Side-chain preferences of an antibody Fv modelled against an archaeal DUF3860 protein

The target is a DUF3860 domain-containing protein from a Nitrosopumilales archaeon, or possibly one domain of it: MANDKTADIQARIETLLKGEPLKSYSKEEIIDKLSDSYPNMEVERMLGEMEVSSSMTNSQSHVDSTCRGGTVYFQWR

The starting binder is an antibody Fv with these heavy and light variable domains: VH: EVQLQQSGPELVKPGASVKMSCKASGYTFTDYGMHWVKQKPGQGLEWIGYIDLPLDDTKYNEKFKGKATLTSDKSSSTAYMELSSLTSEDSAVYYCARFRGRRYWGQGTLVTVSA VL: DIVMTQSPATLSVTPGDRVSLSCRASQSVSTYLHWYRQKSHESPRLLIKYATTLASGIPSRFSGSGSGSDFTLSINSVEPEDVGVYYCQNNVDQLYTFGSGTKLEIK

In silico complex, binder last:
Amino acid sequence: MANDKTADIQARIETLLKGEPLKSYSKEEIIDKLSDSYPNMEVERMLGEMEVSSSMTNSQSHVDSTCRGGTVYFQWR
Amino acid sequence: EVQLQQSGPELVKPGASVKMSCKASGYTFTDYGMHWVKQKPGQGLEWIGYIDLPLDDTKYNEKFKGKATLTSDKSSSTAYMELSSLTSEDSAVYYCARFRGRRYWGQGTLVTVSA
Amino acid sequence: DIVMTQSPATLSVTPGDRVSLSCRASQSVSTYLHWYRQKSHESPRLLIKYATTLASGIPSRFSGSGSGSDFTLSINSVEPEDVGVYYCQNNVDQLYTFGSGTKLEIK
Repeated sequence: MANDKTADIQARIETLLKGEPLKSYSKEEIIDKLSDSYPNMEVERMLGEMEVSSSMTNSQSHVDSTCRGGTVYFQWR
Repeated sequence: EVQLQQSGPELVKPGASVKMSCKASGYTFTDYGMHWVKQKPGQGLEWIGYIDLPLDDTKYNEKFKGKATLTSDKSSSTAYMELSSLTSEDSAVYYCARFRGRRYWGQGTLVTVSA
Repeated sequence: DIVMTQSPATLSVTPGDRVSLSCRASQSVSTYLHWYRQKSHESPRLLIKYATTLASGIPSRFSGSGSGSDFTLSINSVEPEDVGVYYCQNNVDQLYTFGSGTKLEIK
């Protein structure tokens, strides 16, 4: 059950990013867009996990993350 | 350009029910949740609950369970709130609101419960 | 439930004053705290989102700070149109609790 909820949040983030693949989304923007559907702390935790995963060599993820001025951004690749 | 247009004022008797509307325009209605907020005259804001249209789900402040019922009509981009078993404590302005992006509020619907 | 307590309840100031309004949560809300102003006979208007982000169209004299359970809205030079009631709101957990409100008056 907890794993199903976690995968659901990740899929929703990826759907959001994939829908505008040329846009970099700040962490705040992603949290705001999902805030009616999921608890904000759970979305924040998932973004942290996706940030770590995207920085690994040979990542299979379609999600890039970058840090600019102390703000983490996400984009679909 | 986003607008939340609420239905007009209601004068109702104790024990009755009232259903008010909130028509959304300027955005894709089904992409956002719609929230409802109560404000008694001269008092603060009290969150009632919301209907999340992406997930087709509702959440209520426990205080308003059994009092408020939230529904929507997606074809008309309209959210509804029904208040049941009205008492003088239900006399208030009721706002609909979108709490994402720029955070938009309707103009409020005044409900007056009077014998 | 998370209780949001604002202080002071009423603040009377002179135009040009620097003011700070406090919002305290009964448990951590991280940065998921927002500030609104409600002028007389109007709907509330968003001022600050996510503790520190100035909302679109809001003058730069408004700023927000804090995280966790203690938050401050600052107005660095109050203007007459700033009269109204200021509310904080959290949405840390899909429950959208408002604070008690601070009424700002010009004397």

Residues are numbered sequentially along each chain, not by an antibody convention. Every structure and binding effect described here is computed, and none is measured.

The site runs from target Glu28 to Glu44 and is largely helical and acidic, with Tyr38 and Pro39 in a loop. The heavy chain meets target Asp32, Lys33, Asp36 and Ser37, while the light chain spreads from Glu28 across the loop to Asn40, Met41 and Glu44. Each step edits the working design, the best so far, and is compared with it. Edits are carried forward only when they improve on it.

The first step changes heavy-chain Gly101 to Ser in CDR-H3, where the glycine backbone hydrogen-bonds to target Asp32. Predicted binding is much weaker, and the variant cannot be placed reliably. Serine retains the backbone groups needed for that bond, so the contacts do not explain the loss.

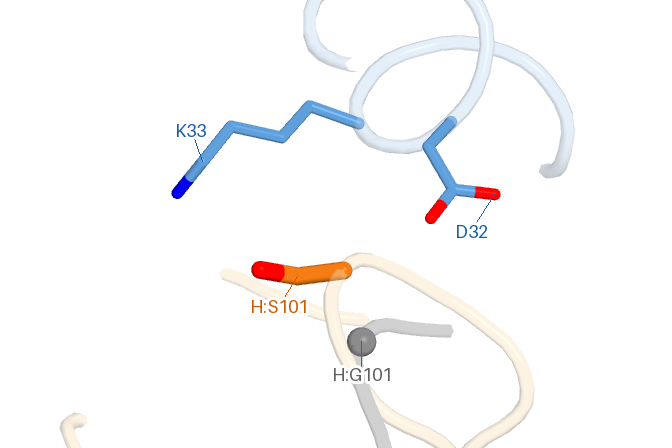
Heavy-chain Gly101 to Ser near target Asp32 and Lys33, with the old side chain gray, the new one orange and target residues blue, as in all close-ups. The close-ups each come from a single predicted structure, whose polar contacts are dashed; some don't hold up in repeat predictions, and the text doesn't count them.

The second step combines heavy-chain Phe99 to Leu with light-chain Tyr50 to Trp. The phenylalanine, in CDR-H3, grazes target Ser35, while the tyrosine, in CDR-L2, lies against target Glu28 and Asp32 and hydrogen-bonds to the latter. The pair underperforms in silico, leaving the binding geometry uncertain. Tryptophan is bulkier and lacks the hydroxyl, which may matter, but either edit could be responsible.

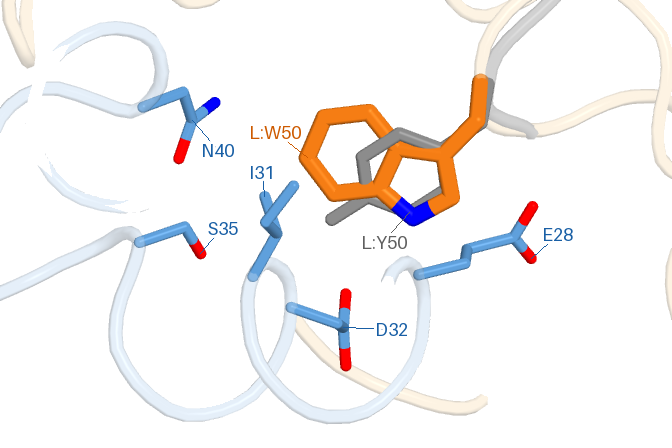
Light-chain Tyr50 to Trp, overlaid on the earlier pose, with target Glu28, Ile31, Asp32, Ser35 and Asn40.

Next, light-chain Ser30 changes to Thr in CDR-L1, where serine only brushes target Met41 and Glu44. The edit is predicted to destabilize the complex severely, and no dependable arrangement emerges. Such faint contacts offer little explanation for so large an effect from one added methyl group.

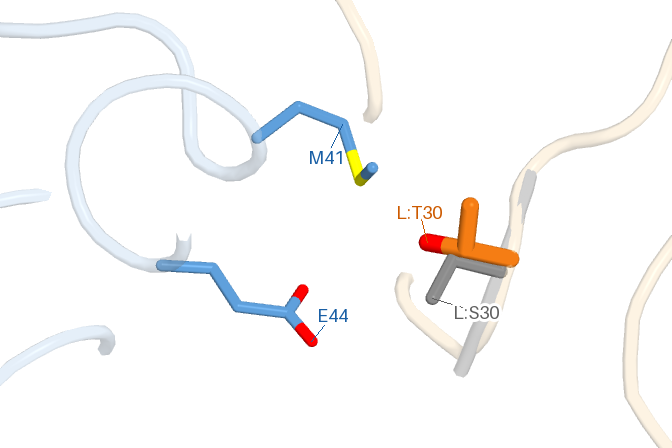
Light-chain Ser30 to Thr, overlaid on the earlier pose, beside target Met41 and Glu44.

The fourth step takes light-chain Tyr32 to Gly. This CDR-L1 tyrosine rests against target Ile31, Asn40 and Met41 and hydrogen-bonds to Glu44. The modelled interface deteriorates sharply, with no trustworthy pose. Removing the side chain probably costs both the ring that covers nonpolar surface and the hydroxyl that suits a carboxylate.

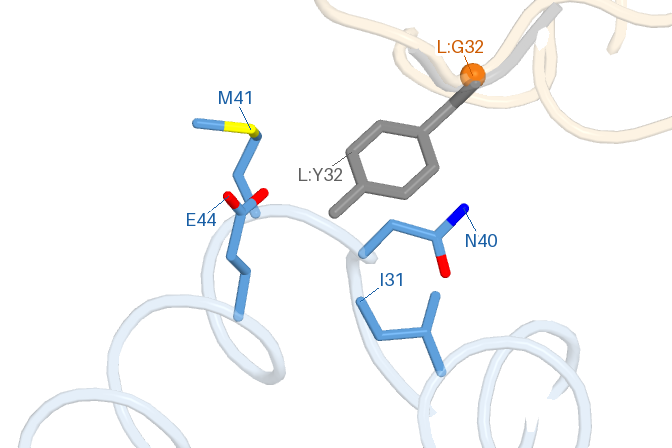
Light-chain Tyr32 to Gly, overlaid on the earlier pose, with target Ile31, Asn40, Met41 and Glu44.

In the fifth step, heavy-chain Tyr32 changes to Asp in CDR-H1, where the ring makes only marginal contact with target Asp36. Predicted binding is essentially unchanged, and the edit is not kept. The aspartate finds no steady partner. Light-chain Gln94 and Tyr96 gain contacts with target Asp36 and Ser35, respectively, while heavy-chain Gly33 loses its bond to Asp36 and heavy-chain Asp52 and Leu55 stop packing against Ser37. These shifts may offset each other, and the ring appears dispensable.

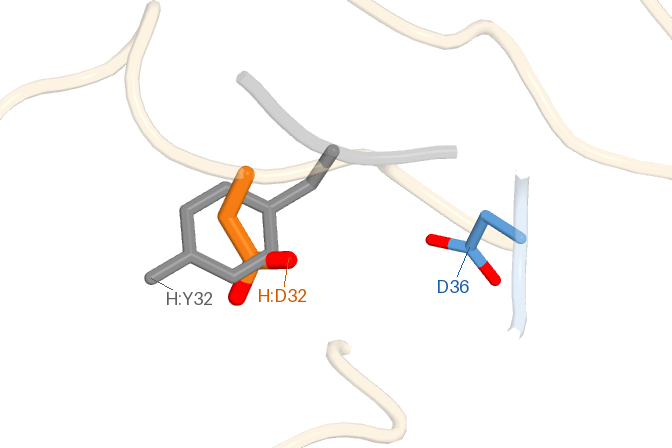
Heavy-chain Tyr32 to Asp beside target Asp36.

The sixth step changes light-chain Gln94 to His in CDR-L3. The glutamine hydrogen-bonds to the backbone of target Asp36 and Ser37 and lies along Tyr38 and Pro39. This variant underperforms badly in silico, and its placement is unresolved. A rigid imidazole may be unable to reach backbone groups that a flexible amide can.

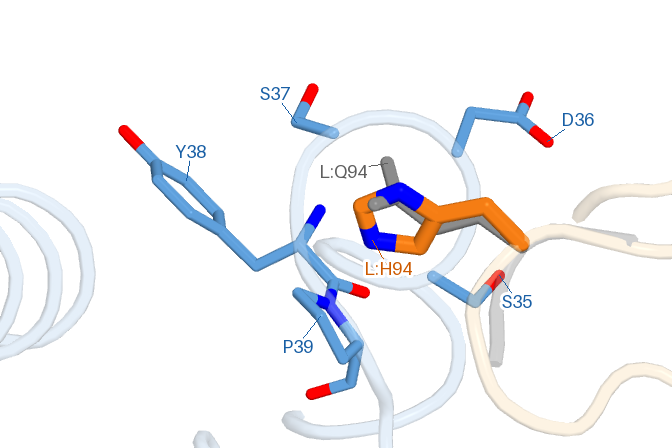
Light-chain Gln94 to His, overlaid on the earlier pose, with target Ser35 through Pro39.

Also in CDR-L3, the seventh step takes light-chain Val92 to Leu. Valine contacts target Met41 and forms a backbone-to-backbone hydrogen bond with Asn40. Predicted binding is stronger, and Leu92 enters the working design. The partners stay the same, so the likely gain lies in fit, with the longer hydrophobic side chain settling better against methionine.

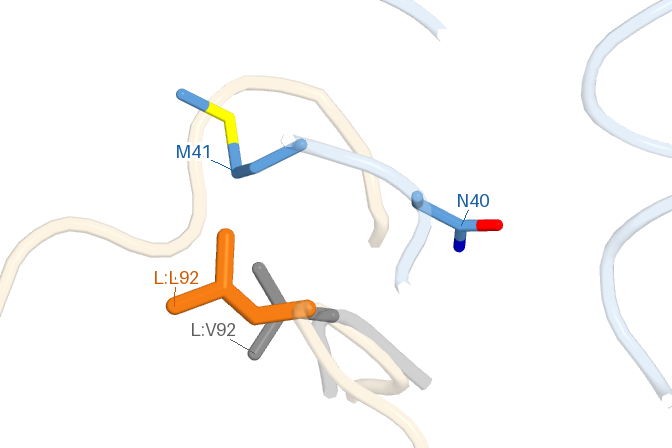
Light-chain Val92 to Leu with target Asn40 and Met41.

The eighth step changes that light-chain Leu92 to His, testing a different side chain at the contact with target Met41 and the backbone bond to Asn40. The modelled interface deteriorates greatly, and the pose becomes unreliable. Alongside valine and leucine, this suggests that the methionine favors an aliphatic neighbour over a polar ring.

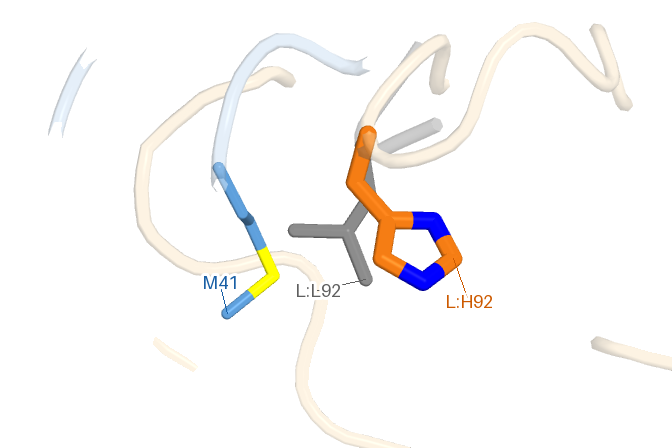
Light-chain Leu92 to His beside target Met41.

Light-chain Tyr32 changes to Ser in the ninth step, at the position touching target Ile31, Asn40, Met41 and Glu44. Predicted binding is far weaker, without a well-defined complex. Serine has a hydroxyl, but is probably too short to deliver it to Glu44 or to cover the surface beneath the ring.

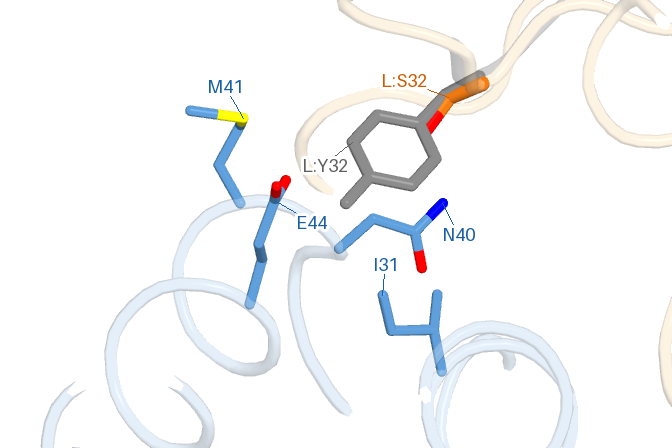
Light-chain Tyr32 to Ser, overlaid on the earlier pose, with target Ile31, Asn40, Met41 and Glu44.

The tenth step pairs light-chain Thr53 to His with light-chain Gln94 to Ala. The threonine, in CDR-L2, hydrogen-bonds to target Glu28; the glutamine now bonds to the backbone of target Ser37 and touches Tyr38 and Pro39. Together the edits are predicted to destabilize the complex markedly, and the model settles on no credible placement. Alanine cannot make the amide's bond and histidine may misalign with Glu28, but their effects cannot be separated.

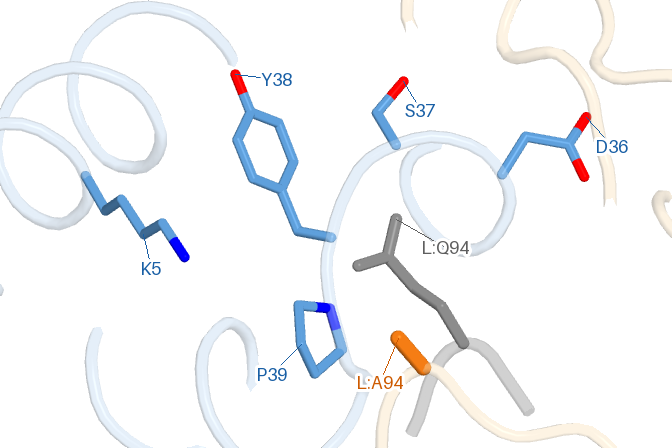
Light-chain Gln94 to Ala with target Lys5 and Asp36 through Pro39.

In the eleventh step, heavy-chain Pro54 changes to Asp in CDR-H2, where proline skims target Ser37. The variant underperforms in silico. The aspartate makes no lasting target contact, and nearby heavy-chain Asp52 no longer packs against Ser37. Losing proline's rigidity may loosen the loop, and another negative charge may be unwelcome near an acidic site.

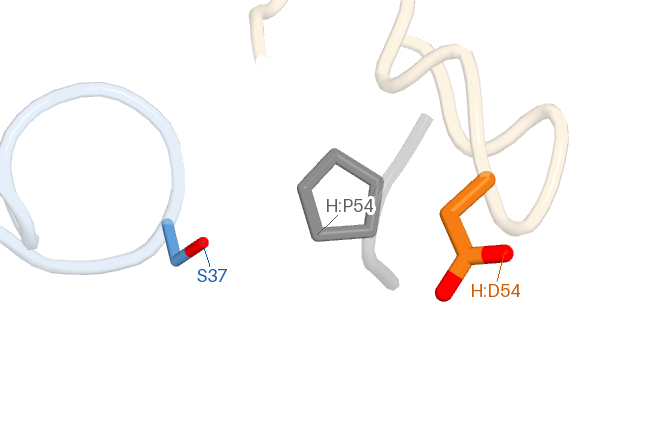
Heavy-chain Pro54 to Asp beside target Ser37.

The twelfth step combines heavy-chain Tyr32 to Asn with light-chain Ser30 to Thr. Both old residues are peripheral, the tyrosine grazing target Asp36 and the serine target Met41 and Glu44. Predicted binding is weaker. The asparagine still grazes Asp36, while the threonine has no stable contact. Light-chain Gln94 and Tyr96 gain hydrogen bonds to Asp36, but heavy-chain Arg100 loses a salt bridge to it and sits near the like charge of target Lys33. The earlier result for threonine alone makes it a suspect, though this pair does not isolate it.

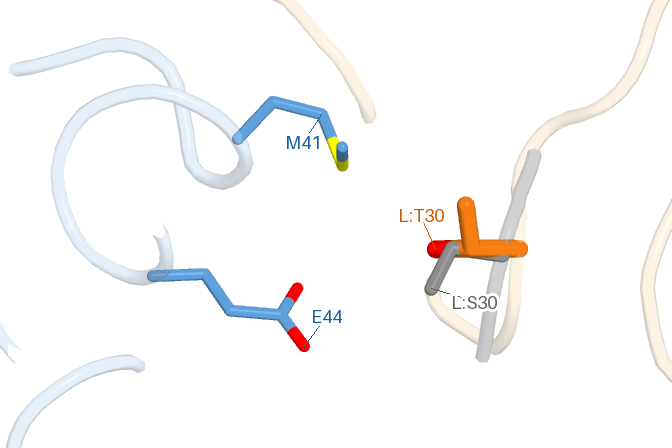
Light-chain Ser30 to Thr with target Met41 and Glu44.

The thirteenth step changes light-chain Tyr50 to Phe, where tyrosine contacts target Glu28 and Asp32 and hydrogen-bonds to Asp32. The modelled interface deteriorates severely, with no convincing pose. Since only the hydroxyl is removed, its bond is probably important, and a bare ring seems a poor match for two carboxylates.

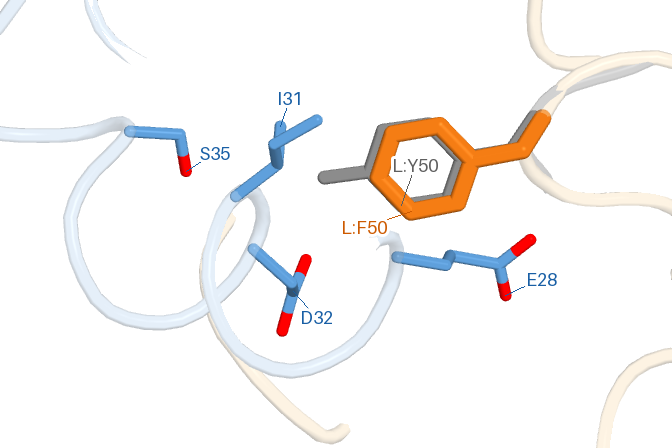
Light-chain Tyr50 to Phe, overlaid on the earlier pose, with target Glu28, Ile31, Asp32 and Ser35.

The fourteenth step takes heavy-chain Arg100 to Gln in CDR-H3. In the working design, arginine lies against target Asp32, Lys33 and Asp36, bonding to the Lys33 backbone and forming a salt bridge with Asp36. The variant outperforms it in silico, and the edit is carried forward. Glutamine hydrogen-bonds to the backbone of both Asp32 and Lys33 and still touches Asp36. Heavy-chain His35 and Leu55 gain packing with target Asp36 and Tyr38, respectively, and light-chain Gln94 bonds to the Asp36 backbone, although heavy-chain Gly33 loses its bond to that residue. A neutral amide may suit the position because it satisfies backbone groups without placing positive charge beside the lysine.

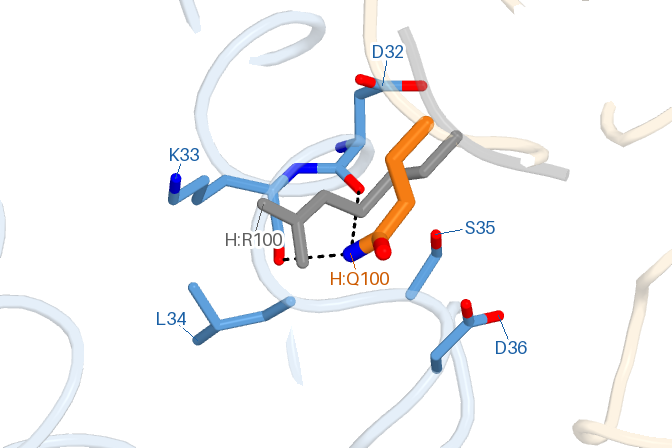
Heavy-chain Arg100 to Gln with target Asp32 through Asp36.

In the fifteenth step, light-chain Tyr32 changes to His. At this point the tyrosine covers target Asn40 and Met41 and bonds to Glu44. Predicted binding is much weaker. Histidine hydrogen-bonds to both Asn40 and Glu44 and touches Asn40, but no longer packs against Met41. As with glycine and serine, lost nonpolar coverage is a plausible cause, and an additional hydrogen bond apparently cannot compensate.

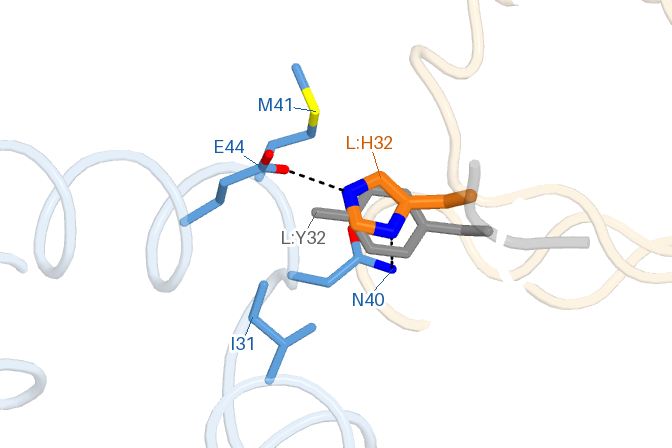
Light-chain Tyr32 to His with target Ile31, Asn40, Met41 and Glu44.

The sixteenth step changes heavy-chain Gln100 to Asp, where the amide bonds to the backbone of target Asp32 and Lys33 and rests on Asp36. The edit is predicted to destabilize the complex greatly, leaving its geometry in doubt. Unlike arginine or glutamine, aspartate has no side-chain hydrogen-bond donor, and its charge would probably be repelled by the two target aspartates.

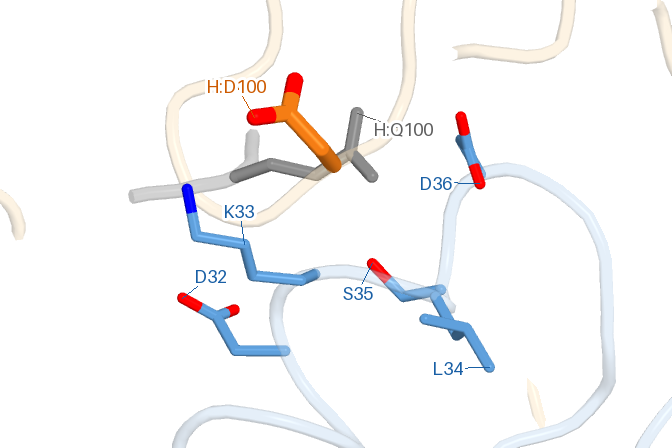
Heavy-chain Gln100 to Asp with target Asp32 through Asp36.

The seventeenth step combines heavy-chain Tyr32 to Ser with heavy-chain Gly101 to Glu. The tyrosine now hydrogen-bonds to target Lys33, and the glycine backbone to target Asp32. The modelled interface improves, and both edits join the working design. Glutamate keeps the backbone bond and adds a salt bridge to Lys33, while serine only brushes target Asp36. Heavy-chain Gly33 regains its bond to Asp36 and heavy-chain Pro54 reaches target Arg12, though heavy-chain Gln100 stops packing against Asp36 and heavy-chain Asp52 lies close to its like charge. The salt bridge is a plausible source of the gain, but neither edit is tested alone. Since glutamate fits here, simple crowding is unlikely to explain the earlier result with serine at heavy-chain position 101.

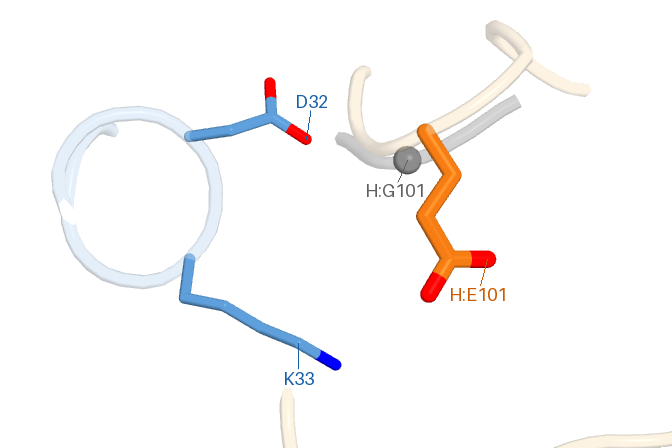
Heavy-chain Gly101 to Glu with target Asp32 and Lys33.

The eighteenth step repeats light-chain Tyr50 to Phe in this new background, with tyrosine still against target Glu28 and bonded to Asp32. The variant underperforms by a wide margin in silico and again cannot be positioned with confidence. The heavy-chain edits evidently do not relieve the apparent need for this hydroxyl.

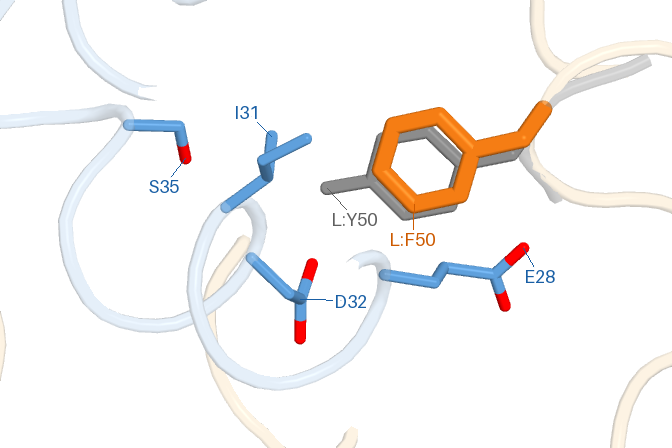
Light-chain Tyr50 to Phe, superimposed on the earlier pose, with target Glu28, Ile31, Asp32 and Ser35.

The best design overall carries light-chain Val92 to Leu and heavy-chain Tyr32 to Ser, Arg100 to Gln and Gly101 to Glu. Its predicted binding is far stronger than that of the starting design, and its interface is modelled with confidence.

Its sequences are: VH: EVQLQQSGPELVKPGASVKMSCKASGYTFTDSGMHWVKQKPGQGLEWIGYIDLPLDDTKYNEKFKGKATLTSDKSSSTAYMELSSLTSEDSAVYYCARFQERRYWGQGTLVTVSA VL: DIVMTQSPATLSVTPGDRVSLSCRASQSVSTYLHWYRQKSHESPRLLIKYATTLASGIPSRFSGSGSGSDFTLSINSVEPEDVGVYYCQNNLDQLYTFGSGTKLEIK

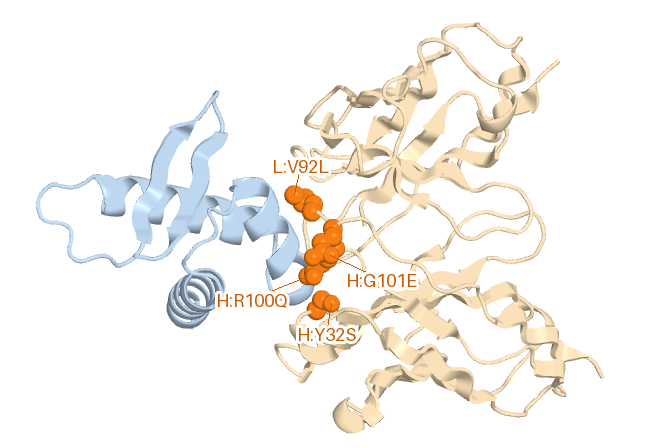
The whole final complex, with the target pale blue, the binder pale orange and side chains that differ from the start as orange spheres.

For this target, the predictions favor a light chain that combines close packing with well-placed hydrogen bonds. They favor tyrosine at light-chain position 32, covering target Met41 while reaching Glu44, and at light-chain position 50, offering its hydroxyl to target Asp32. Light-chain position 92 does best with aliphatic leucine against Met41, and light-chain position 94 with glutamine along the target backbone at Asp36 and Ser37. In the heavy chain, they favor a neutral amide at position 100 and, less certainly, glutamate at 101 facing target Lys33, together with serine at 32. Heavy-chain His35 and Tyr50 and light-chain Tyr96 bond to target Asp36, heavy-chain Arg103 to Asp32, and light-chain Asn91 to Asn40, but these residues are untested.

The predictions disfavor shrinking light-chain Tyr32, stripping the hydroxyl from light-chain Tyr50, and placing histidine at light-chain positions 32, 92 or 94. They also weigh against aspartate at heavy-chain positions 54 and 100, serine at heavy-chain position 101 and threonine at light-chain position 30. Although the site is acidic, the modelled preference at each position seems to follow its immediate neighbours more than the overall charge.